# A minibinder at the helical surface of flagellar protein FlgN

The starting design is a helical minibinder of 78 residues, modelled with its first three helices against the bacterial flagellar protein FlgN.

Target sequence: MNILVEVSLGELVDKISILRLKMIHIKDPSKVKAATKEENILYGSLKALNLENIEDHLEKLQKINAKLWKIEDDIRLKEKAKAFDDEFIKLARSVYVVNDERFKAKDSVNQAFGSNIVEVKSYEDYS

Starting design: GPEEDLLRQISSTRSPYAKAALLAIFLMENKGMSAKTAYAAAKAAFLPGKASPENFKFLKKAFPGLSDEEIKKMLKSN

Backbone model:
């Protein structure tokens, strides 16, 4: 059973980019099959909108999410080794920085194509 | 403010290890905690042994501007 929910375009592109990274990195065939099925459905929906330059936005978000994937992996390794050193602190700050890049990239999609639903920022950056 | 930014960052992060790292950095930089104490508290919030009354009470004291619901949302492991 599938349901229809309204999400921002930026959120849709972000989710597709994450699913593609799962297809690249996950070794379990059943998990890859599930990710591939979901990606096909979501990308089919995105493609039907016929949006100019959408592939450039998708590529950008995929690169950003690939950075997050590596950072999160490295944090797990630091925890496993119980190595809470300056490198751990640098990794933790990188999560914050790269997530900010991700929010801006999602917002760029929403602004470029006039999404009716946008992610609310936690602070104002003007005044 | 900085606390709202932290909540947004944590809610957007799926790895409990990365959630713990975000909270630890915030506690060090904004609440004056040592790295050792900050990470111990952050691990208790997001890793095995999660969501105890002691963790909730600690976070209420550390984040007096957050509601109980916001702290409970921070402590969820999703």
């Amino acid at each position: 059973m599938n349901i229809l929910v309204e999400v921002s375009l930026g959120e849709l592109v972000d989710k597709i980019s994450i699913l593609r990274l799962k297809m690249i990195h996950i070794k379990d065939p059943s998990k890859v099959k599930a990710a591939t099925k979901e990606e096909n459905i979501l990308y089919g929906s995105l493609k039907a909108l016929n949006l100019e330059n959408i592939e450039d936005h998708l590529e950008k978000l995929q690169k950003i999410n690939a950075k997050l994937w590596k950072i999160e992996d490295d944090i797990r390794l630091k925890e496993k080794a119980k190595a809470f050193d300056d490198e751990f602190i640098k990794l933790a700050r990188s999560v914050y920085v790269v997530n900010d890049e991700r929010f801006k990239a999602k917002d760029s999609v929403n602004q470029a194509f006039g999404s009716n639903i946008v992610e609310v920022k936690s602070y104002e950056d003007y005044s | 403010g900085p606390e709202e930014d932290l909540l947004r960052q944590i809610s957007s992060t799926r790895s409990p290890y990365a959630k713990a790292a975000l909270l630890a950095i915030f506690l060090m930089e904004n609440k004056g905690m040592s790295a050792k104490t900050a990470y111990a508290a952050a691990k208790a919030a997001f890793l095995p042994g999660k969501a105890s009354p002691e963790n909730f009470k600690f976070l209420k004291k550390a984040f007096p501007g957050l509601s109980d619901e916001e702290i409970k949302k921070m402590l969820k492991s999703n």

Binder helix 1 lies against target Y96, N99, R102 and F103, and the following loop reaches target E72. Helix 2 covers a largely nonpolar patch that includes target I75, F88, I89, A92 and V95, while helix 3 meets target E79, F84 and F88. All structures and outcomes here are computed predictions, with no binding measured. Each candidate is made from, and compared with, the best design so far, called the parent.

## The helical face and its charged rim

The first candidate is Q9->P + A18->V + I25->S. In the parent, Q9 hydrogen bonds to target Y96 and N99, A18 rests on target E72, and I25 covers target I89 and A92. With these edits, the binder ends up with far worse predicted binding, and it cannot be placed reliably. Proline may disturb helix 1 and serine may uncover nonpolar surface, but their effects are not separated.

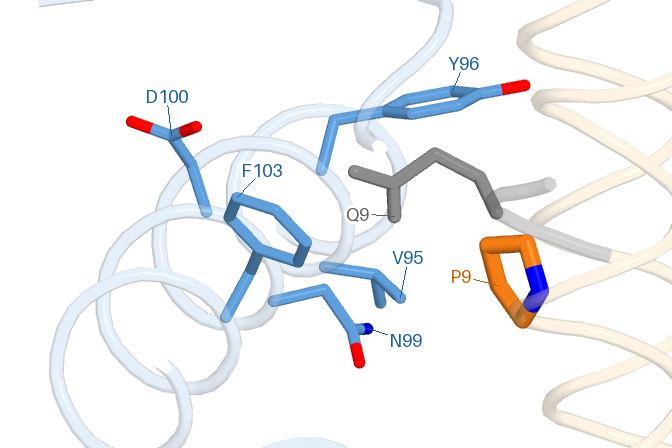
Q9->P near target Y96, N99 and F103, with the old side chain gray, the new one orange and target residues blue. In every panel, a dashed line is a polar contact in that particular model; the description keeps to bonds found in a majority of the models.

In S12->Q + I25->Y + K43->N, the edits replace I25, a serine touching target R102 and F103, and a lysine paired with target E79. The binder is predicted to bind about as readily as before, and the parent stays. Q12 hydrogen bonds to target K106 and Y25 spreads over target I89, R93 and Y96, but the salt bridges to target E79 and R93 disappear. Gains and losses may cancel.

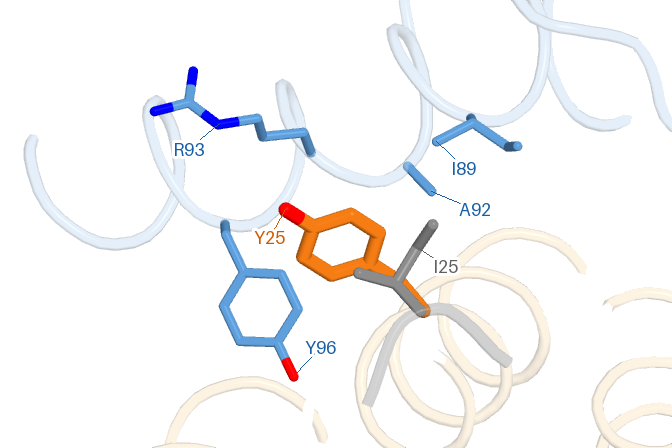
I25->Y beside target I89, A92, R93 and Y96.

Consider R14->H + E29->N + K43->E + L47->V. Binder R14 sits near the like charge of target K22, E29 pairs with target R93, and K43 and L47 touch target E79. The set worsens predicted binding and leaves the binder's position uncertain. A plausible cause is that it removes two salt bridges while setting a negative charge beside target E79.

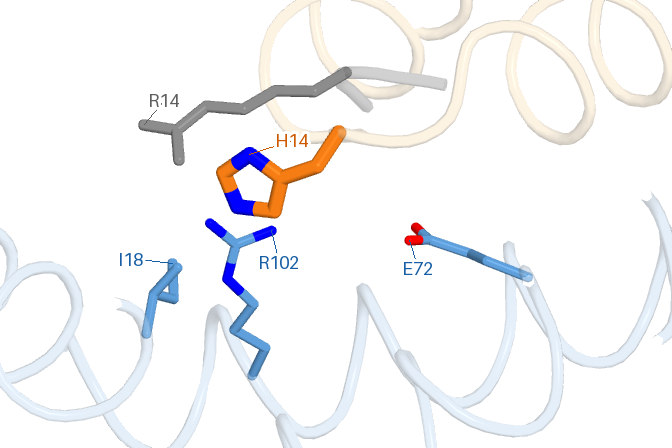
R14->H with target I18, E72 and R102.

E29->D shortens the helix 2 side chain that pairs with target R93. The edit strengthens predicted binding, and this candidate becomes the parent. D29 makes the same salt bridge, so the contact alone does not explain the gain; a shorter chain may hold its charge in place with less flexibility to lose.

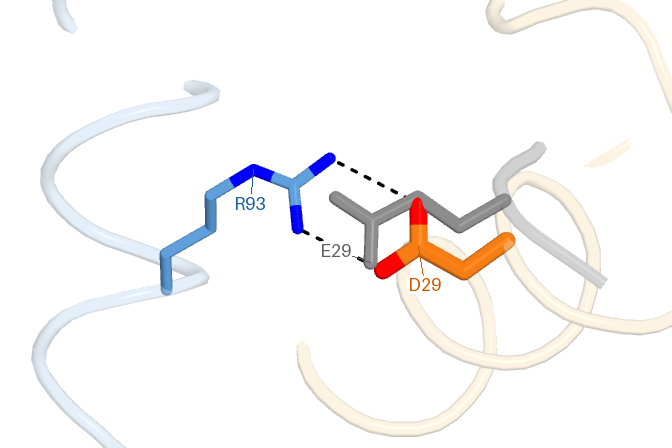
E29->D opposite target R93.

## Helix 2 and the nonpolar patch

R8->S + Y17->L + D29->N alters the residues that meet target F103, target R76 and E79, and target R93, respectively. Here the binder ends up binding worse in the prediction. L17 keeps the tyrosine's partners, but S8 makes no lasting contact, N29 only grazes target R93, and some packing is lost elsewhere. The lost arginine contact and salt bridge are the likelier causes.

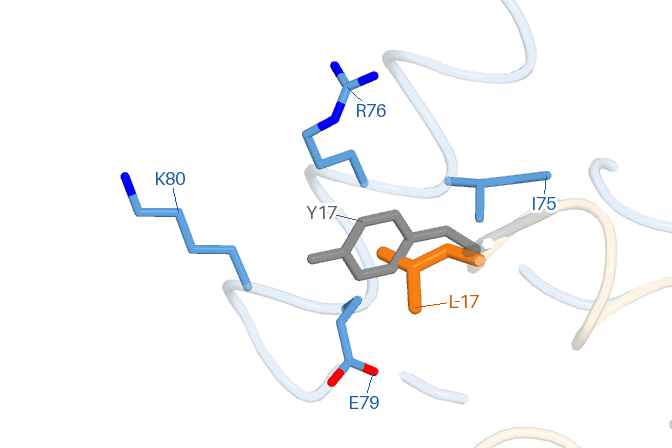
Y17->L near target I75, R76 and E79.

Y17->K alone replaces the ring lying on target R76 and E79. The binder is now expected to bind less readily. K17 touches both residues without forming a salt bridge, while binder A21 and L47 lose their hold on target I75 and E79. A positive charge may be unwelcome so near target R76.

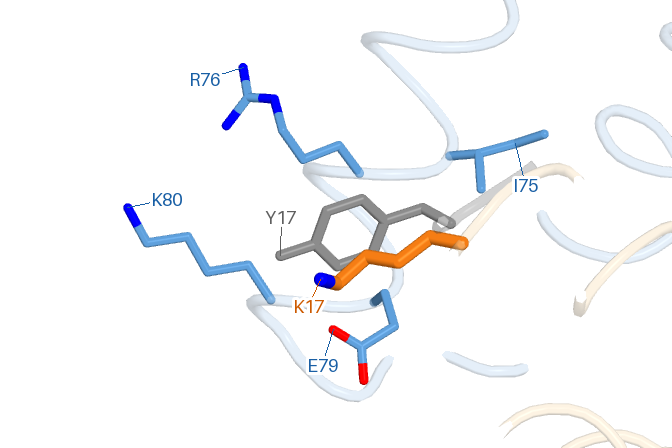
Y17->K near target I75, R76, E79 and K80.

Take S15->N + A18->V + M28->E, where S15 touches target E72, A18 touches target E72 and V95, and M28 leans on target I89. The combination worsens modelled binding. N15 only skims the target, V18 keeps the alanine's partners, and E28 trades nonpolar packing for a salt bridge with target R93. That new pair apparently cannot offset the packing lost here and at target I75 and E79.

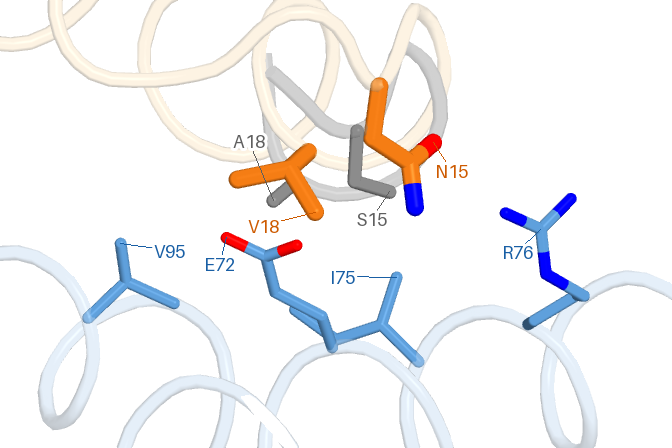
A18->V and S15->N among target E72, I75, R76 and V95.

I25->D puts a carboxylate where isoleucine covers target I89, A92 and R93. It greatly weakens predicted binding. D25 gains a salt bridge with target R93 but no longer reaches target I89. This isolated edit suggests that the site needs nonpolar surface, and that an ion pair does not repay the cost of stripping water from a charge.

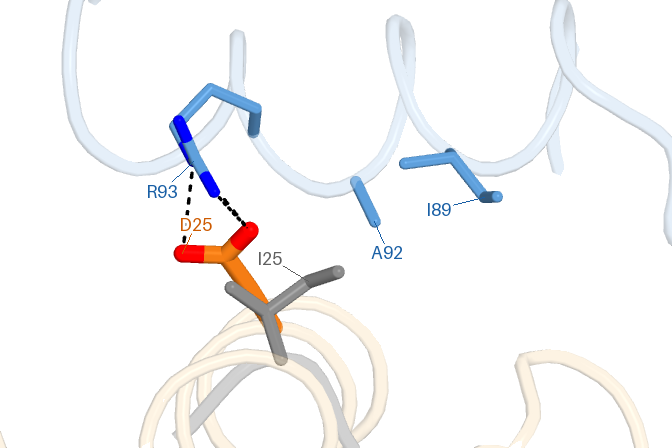
I25->D against target I89, A92 and R93.

R8->I + A18->I + I25->Q + L47->N changes that same isoleucine, along with residues touching target F103, E72, V95 and E79. As for this set, the binder ends up far worse in computed binding, with no dependable placement. Glutamine fits the pattern of polar residues faring badly at position 25, although crowding by the new isoleucine at position 18 could contribute.

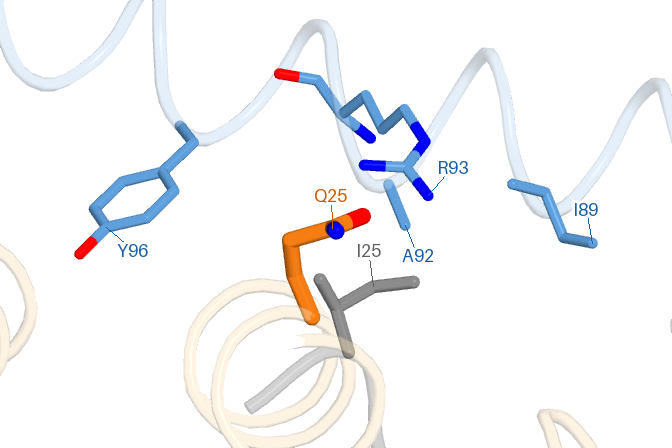
I25->Q with target I89, A92, R93 and Y96.

## The end of helix 1, the loop and the adjoining helices

The next candidate is S12->N + T13->A + Y17->L + Y39->F. In the parent, S12 meets target R102 and F103, T13 hydrogen bonds to target N99, Y17 lies on target R76 and E79, and Y39 hydrogen bonds to target E79 beside target F84 and F88. The binder is now predicted to bind more readily, and all four edits are carried forward.

N12 hydrogen bonds to the backbone and side chain of target N99 and to target K106, while A13 makes little contact. L17 shifts onto target E72, I75 and R76. F39 gives up its hydrogen bond but keeps its aromatic neighbours and adds target I75. The richer polar network and the nonpolar cover of target I75 may both help, though no single edit can be credited.

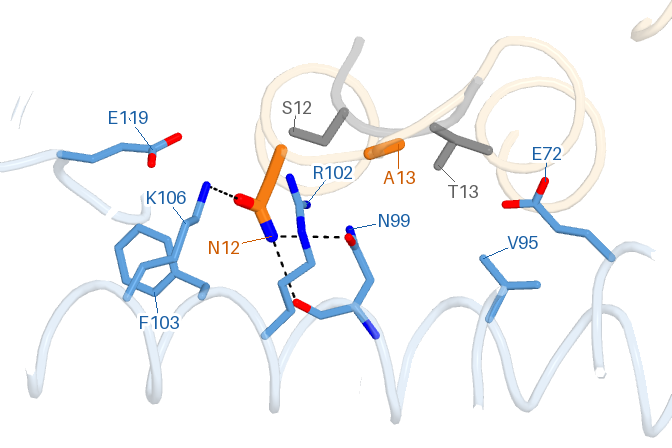
S12->N and T13->A near target N99, R102, F103 and K106.

Consider A13->N + A18->V + K43->R. A13 lightly touches target N99 and R102, A18 does the same at target E72 and V95, and K43 pairs with target E79. These edits worsen predicted binding. N13 bonds to target N99, but binder N12 loses its own bonds to that residue, which suggests competition. V18 makes fuller contact, and R43 keeps the salt bridge while approaching the like charge of target K82.

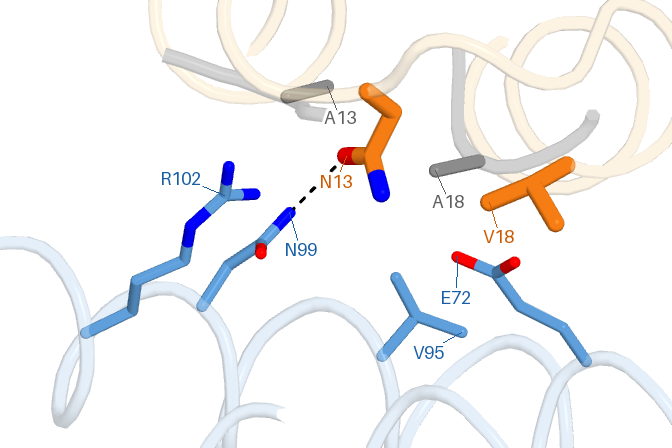
A13->N and A18->V with target E72, V95, N99 and R102.

I25->V trims the side chain now resting on target A92 and R93. It leaves predicted binding essentially unchanged, and the parent is kept. V25 has the same partners, and binder L7 picks up a contact with target Y123. A smaller nonpolar residue seems sufficient here.

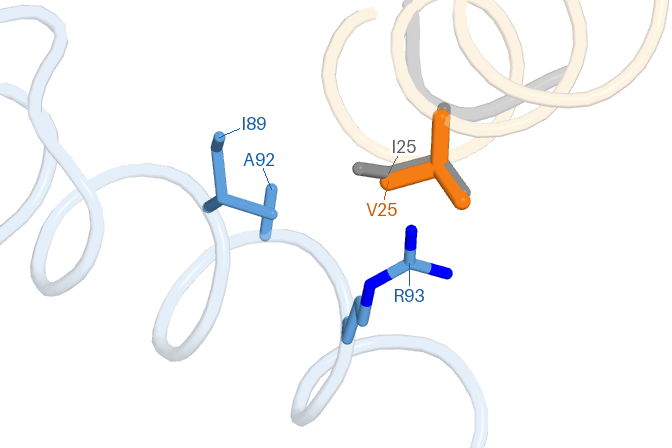
I25->V against target I89, A92 and R93.

R14->K + L17->Q + D29->F + A35->P spans the interface. R14 lies on target R102, L17 on target E72, I75 and R76, and A35 on target F88 and I89, while D29 pairs with target R93. The binder ends up with far poorer predicted binding and no trustworthy arrangement on the target. Proline in helix 3, the lost ion pair and a polar residue beside target I75 are all possible causes.

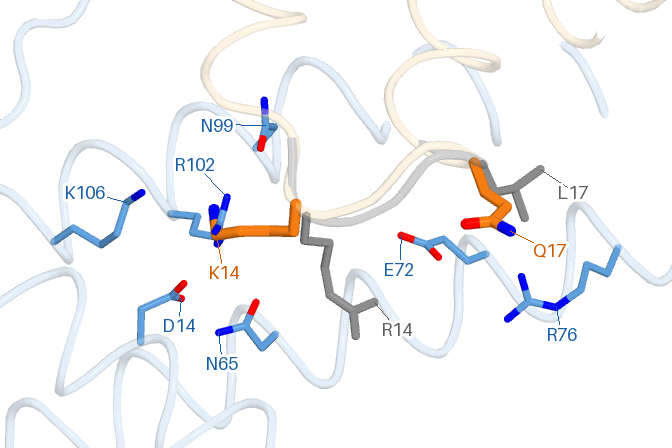
R14->K and L17->Q, with the candidate laid onto the parent's pose, near target E72, R76, N99 and R102.

R14->A + S15->T + P48->S edits loop residues: R14 touches target R102, S15 hydrogen bonds to target E72, and P48 has no regular partner. The binder is now expected to bind more readily, and this candidate becomes the parent. T15 keeps the hydrogen bond and adds packing against target E72, A14 just brushes target I18 and R102, and S48 remains without a partner. The added methyl group may help, as may removing a positive charge beside target R102.

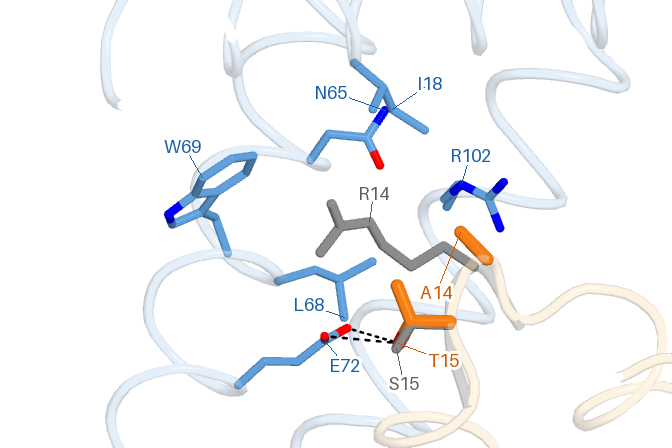
R14->A and S15->T near target I18, W69, E72 and R102.

Take A13->Q, which lengthens a loop residue in slight contact with target N99 and R102. It sharply worsens modelled binding. Q13 only grazes target R102, binder N12 loses a hydrogen bond to target N99, and binder D5 parts from target Y96. As with asparagine at this position, a larger amide appears to disturb the neighbouring network.

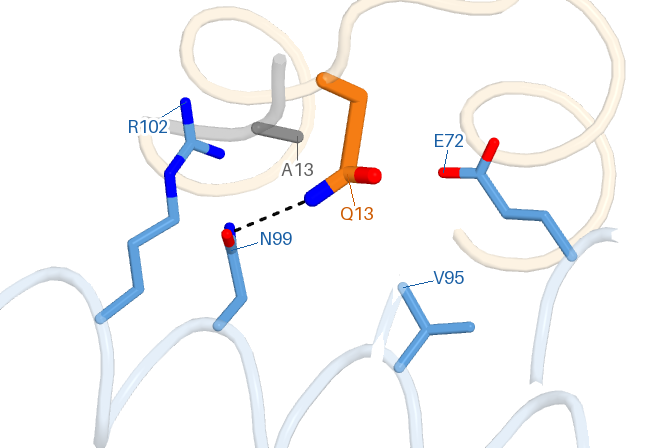
A13->Q among target E72, V95, N99 and R102.

## The nonpolar patch and the outer surface

I25->V is tried on the current parent, where isoleucine still rests on target A92 and R93. The edit leaves computed binding about the same and is not kept. Valine preserves both contacts, again suggesting that the extra carbon matters little.

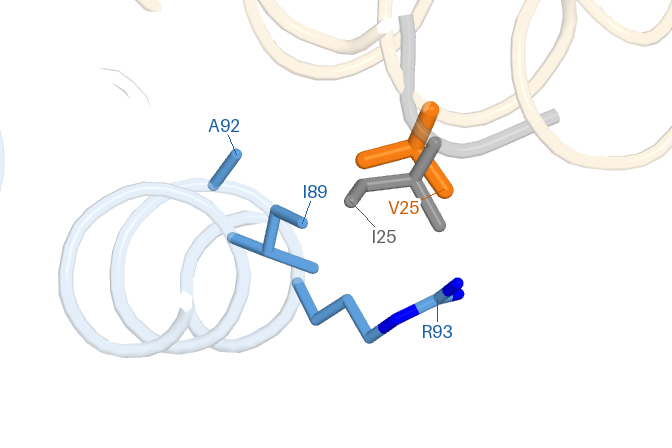
I25->V beside target I89, A92 and R93.

K72->R changes a binder residue in helix 5 that has no persistent contact with the target. The binder ends up predicted to bind about as well as before, and the parent stays. Arginine finds no partner either, as expected for a conservative edit away from the interface.

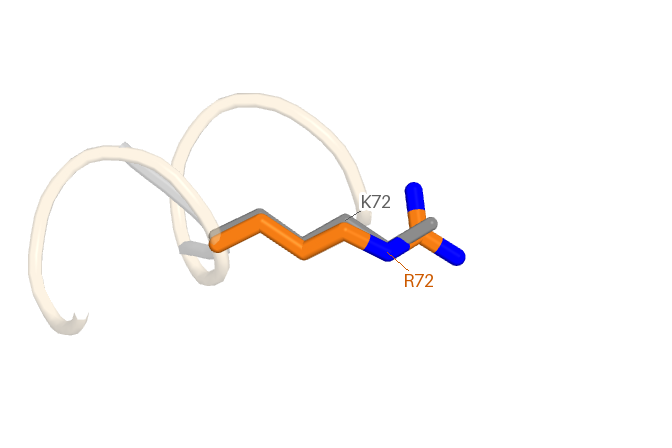
K72->R on the binder, with no target residue close enough to be drawn.

## The whole interface

The best design carries S12->N + T13->A + R14->A + S15->T + Y17->L + E29->D + Y39->F + P48->S. It is predicted to bind far better than the starting design, and its interface is modelled with confidence.

Final design: GPEEDLLRQISNAATPLAKAALLAIFLMDNKGMSAKTAFAAAKAAFLSGKASPENFKFLKKAFPGLSDEEIKKMLKSN

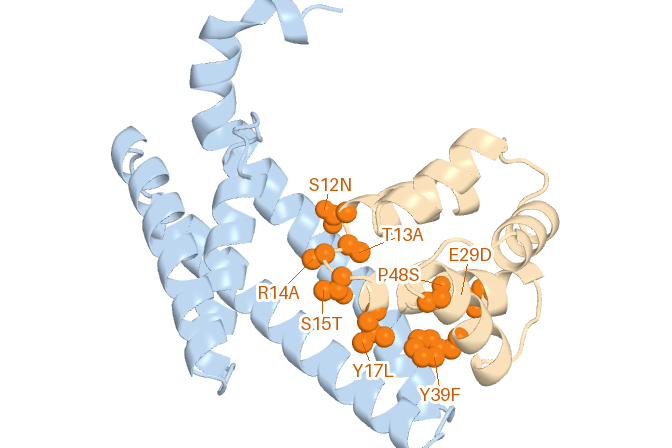
The whole final complex, with the target pale blue, the binder pale orange and side chains that differ from the start as orange spheres.

The predictions favor a nonpolar centre on helices 2 and 3. Binder L17, A21, L22, I25, M28, A35 and F39 cover target I75, F84, F88, I89, A92, V95 and Y96. Position 25 has the clearest preference, accepting isoleucine or valine, and tyrosine in one combination, whereas every candidate with aspartate, serine or glutamine there fares far worse.

Around that centre, they favor well-placed polar groups: the amides of Q9 and N12 at target N99, the hydroxyl of T15 at target E72, and the short acid D29 at target R93. K43 pairs with target E79, though one candidate loses that pair at no net cost. Alanine suits binder positions 13, 14 and 18, with the evidence for the latter two coming only from combined edits.

The predictions argue against amides at position 13, lysine at position 17 and, less certainly, branched residues at position 18 or proline within the contacting helices. They also disfavor giving up nonpolar packing on target I89 for another salt bridge to target R93.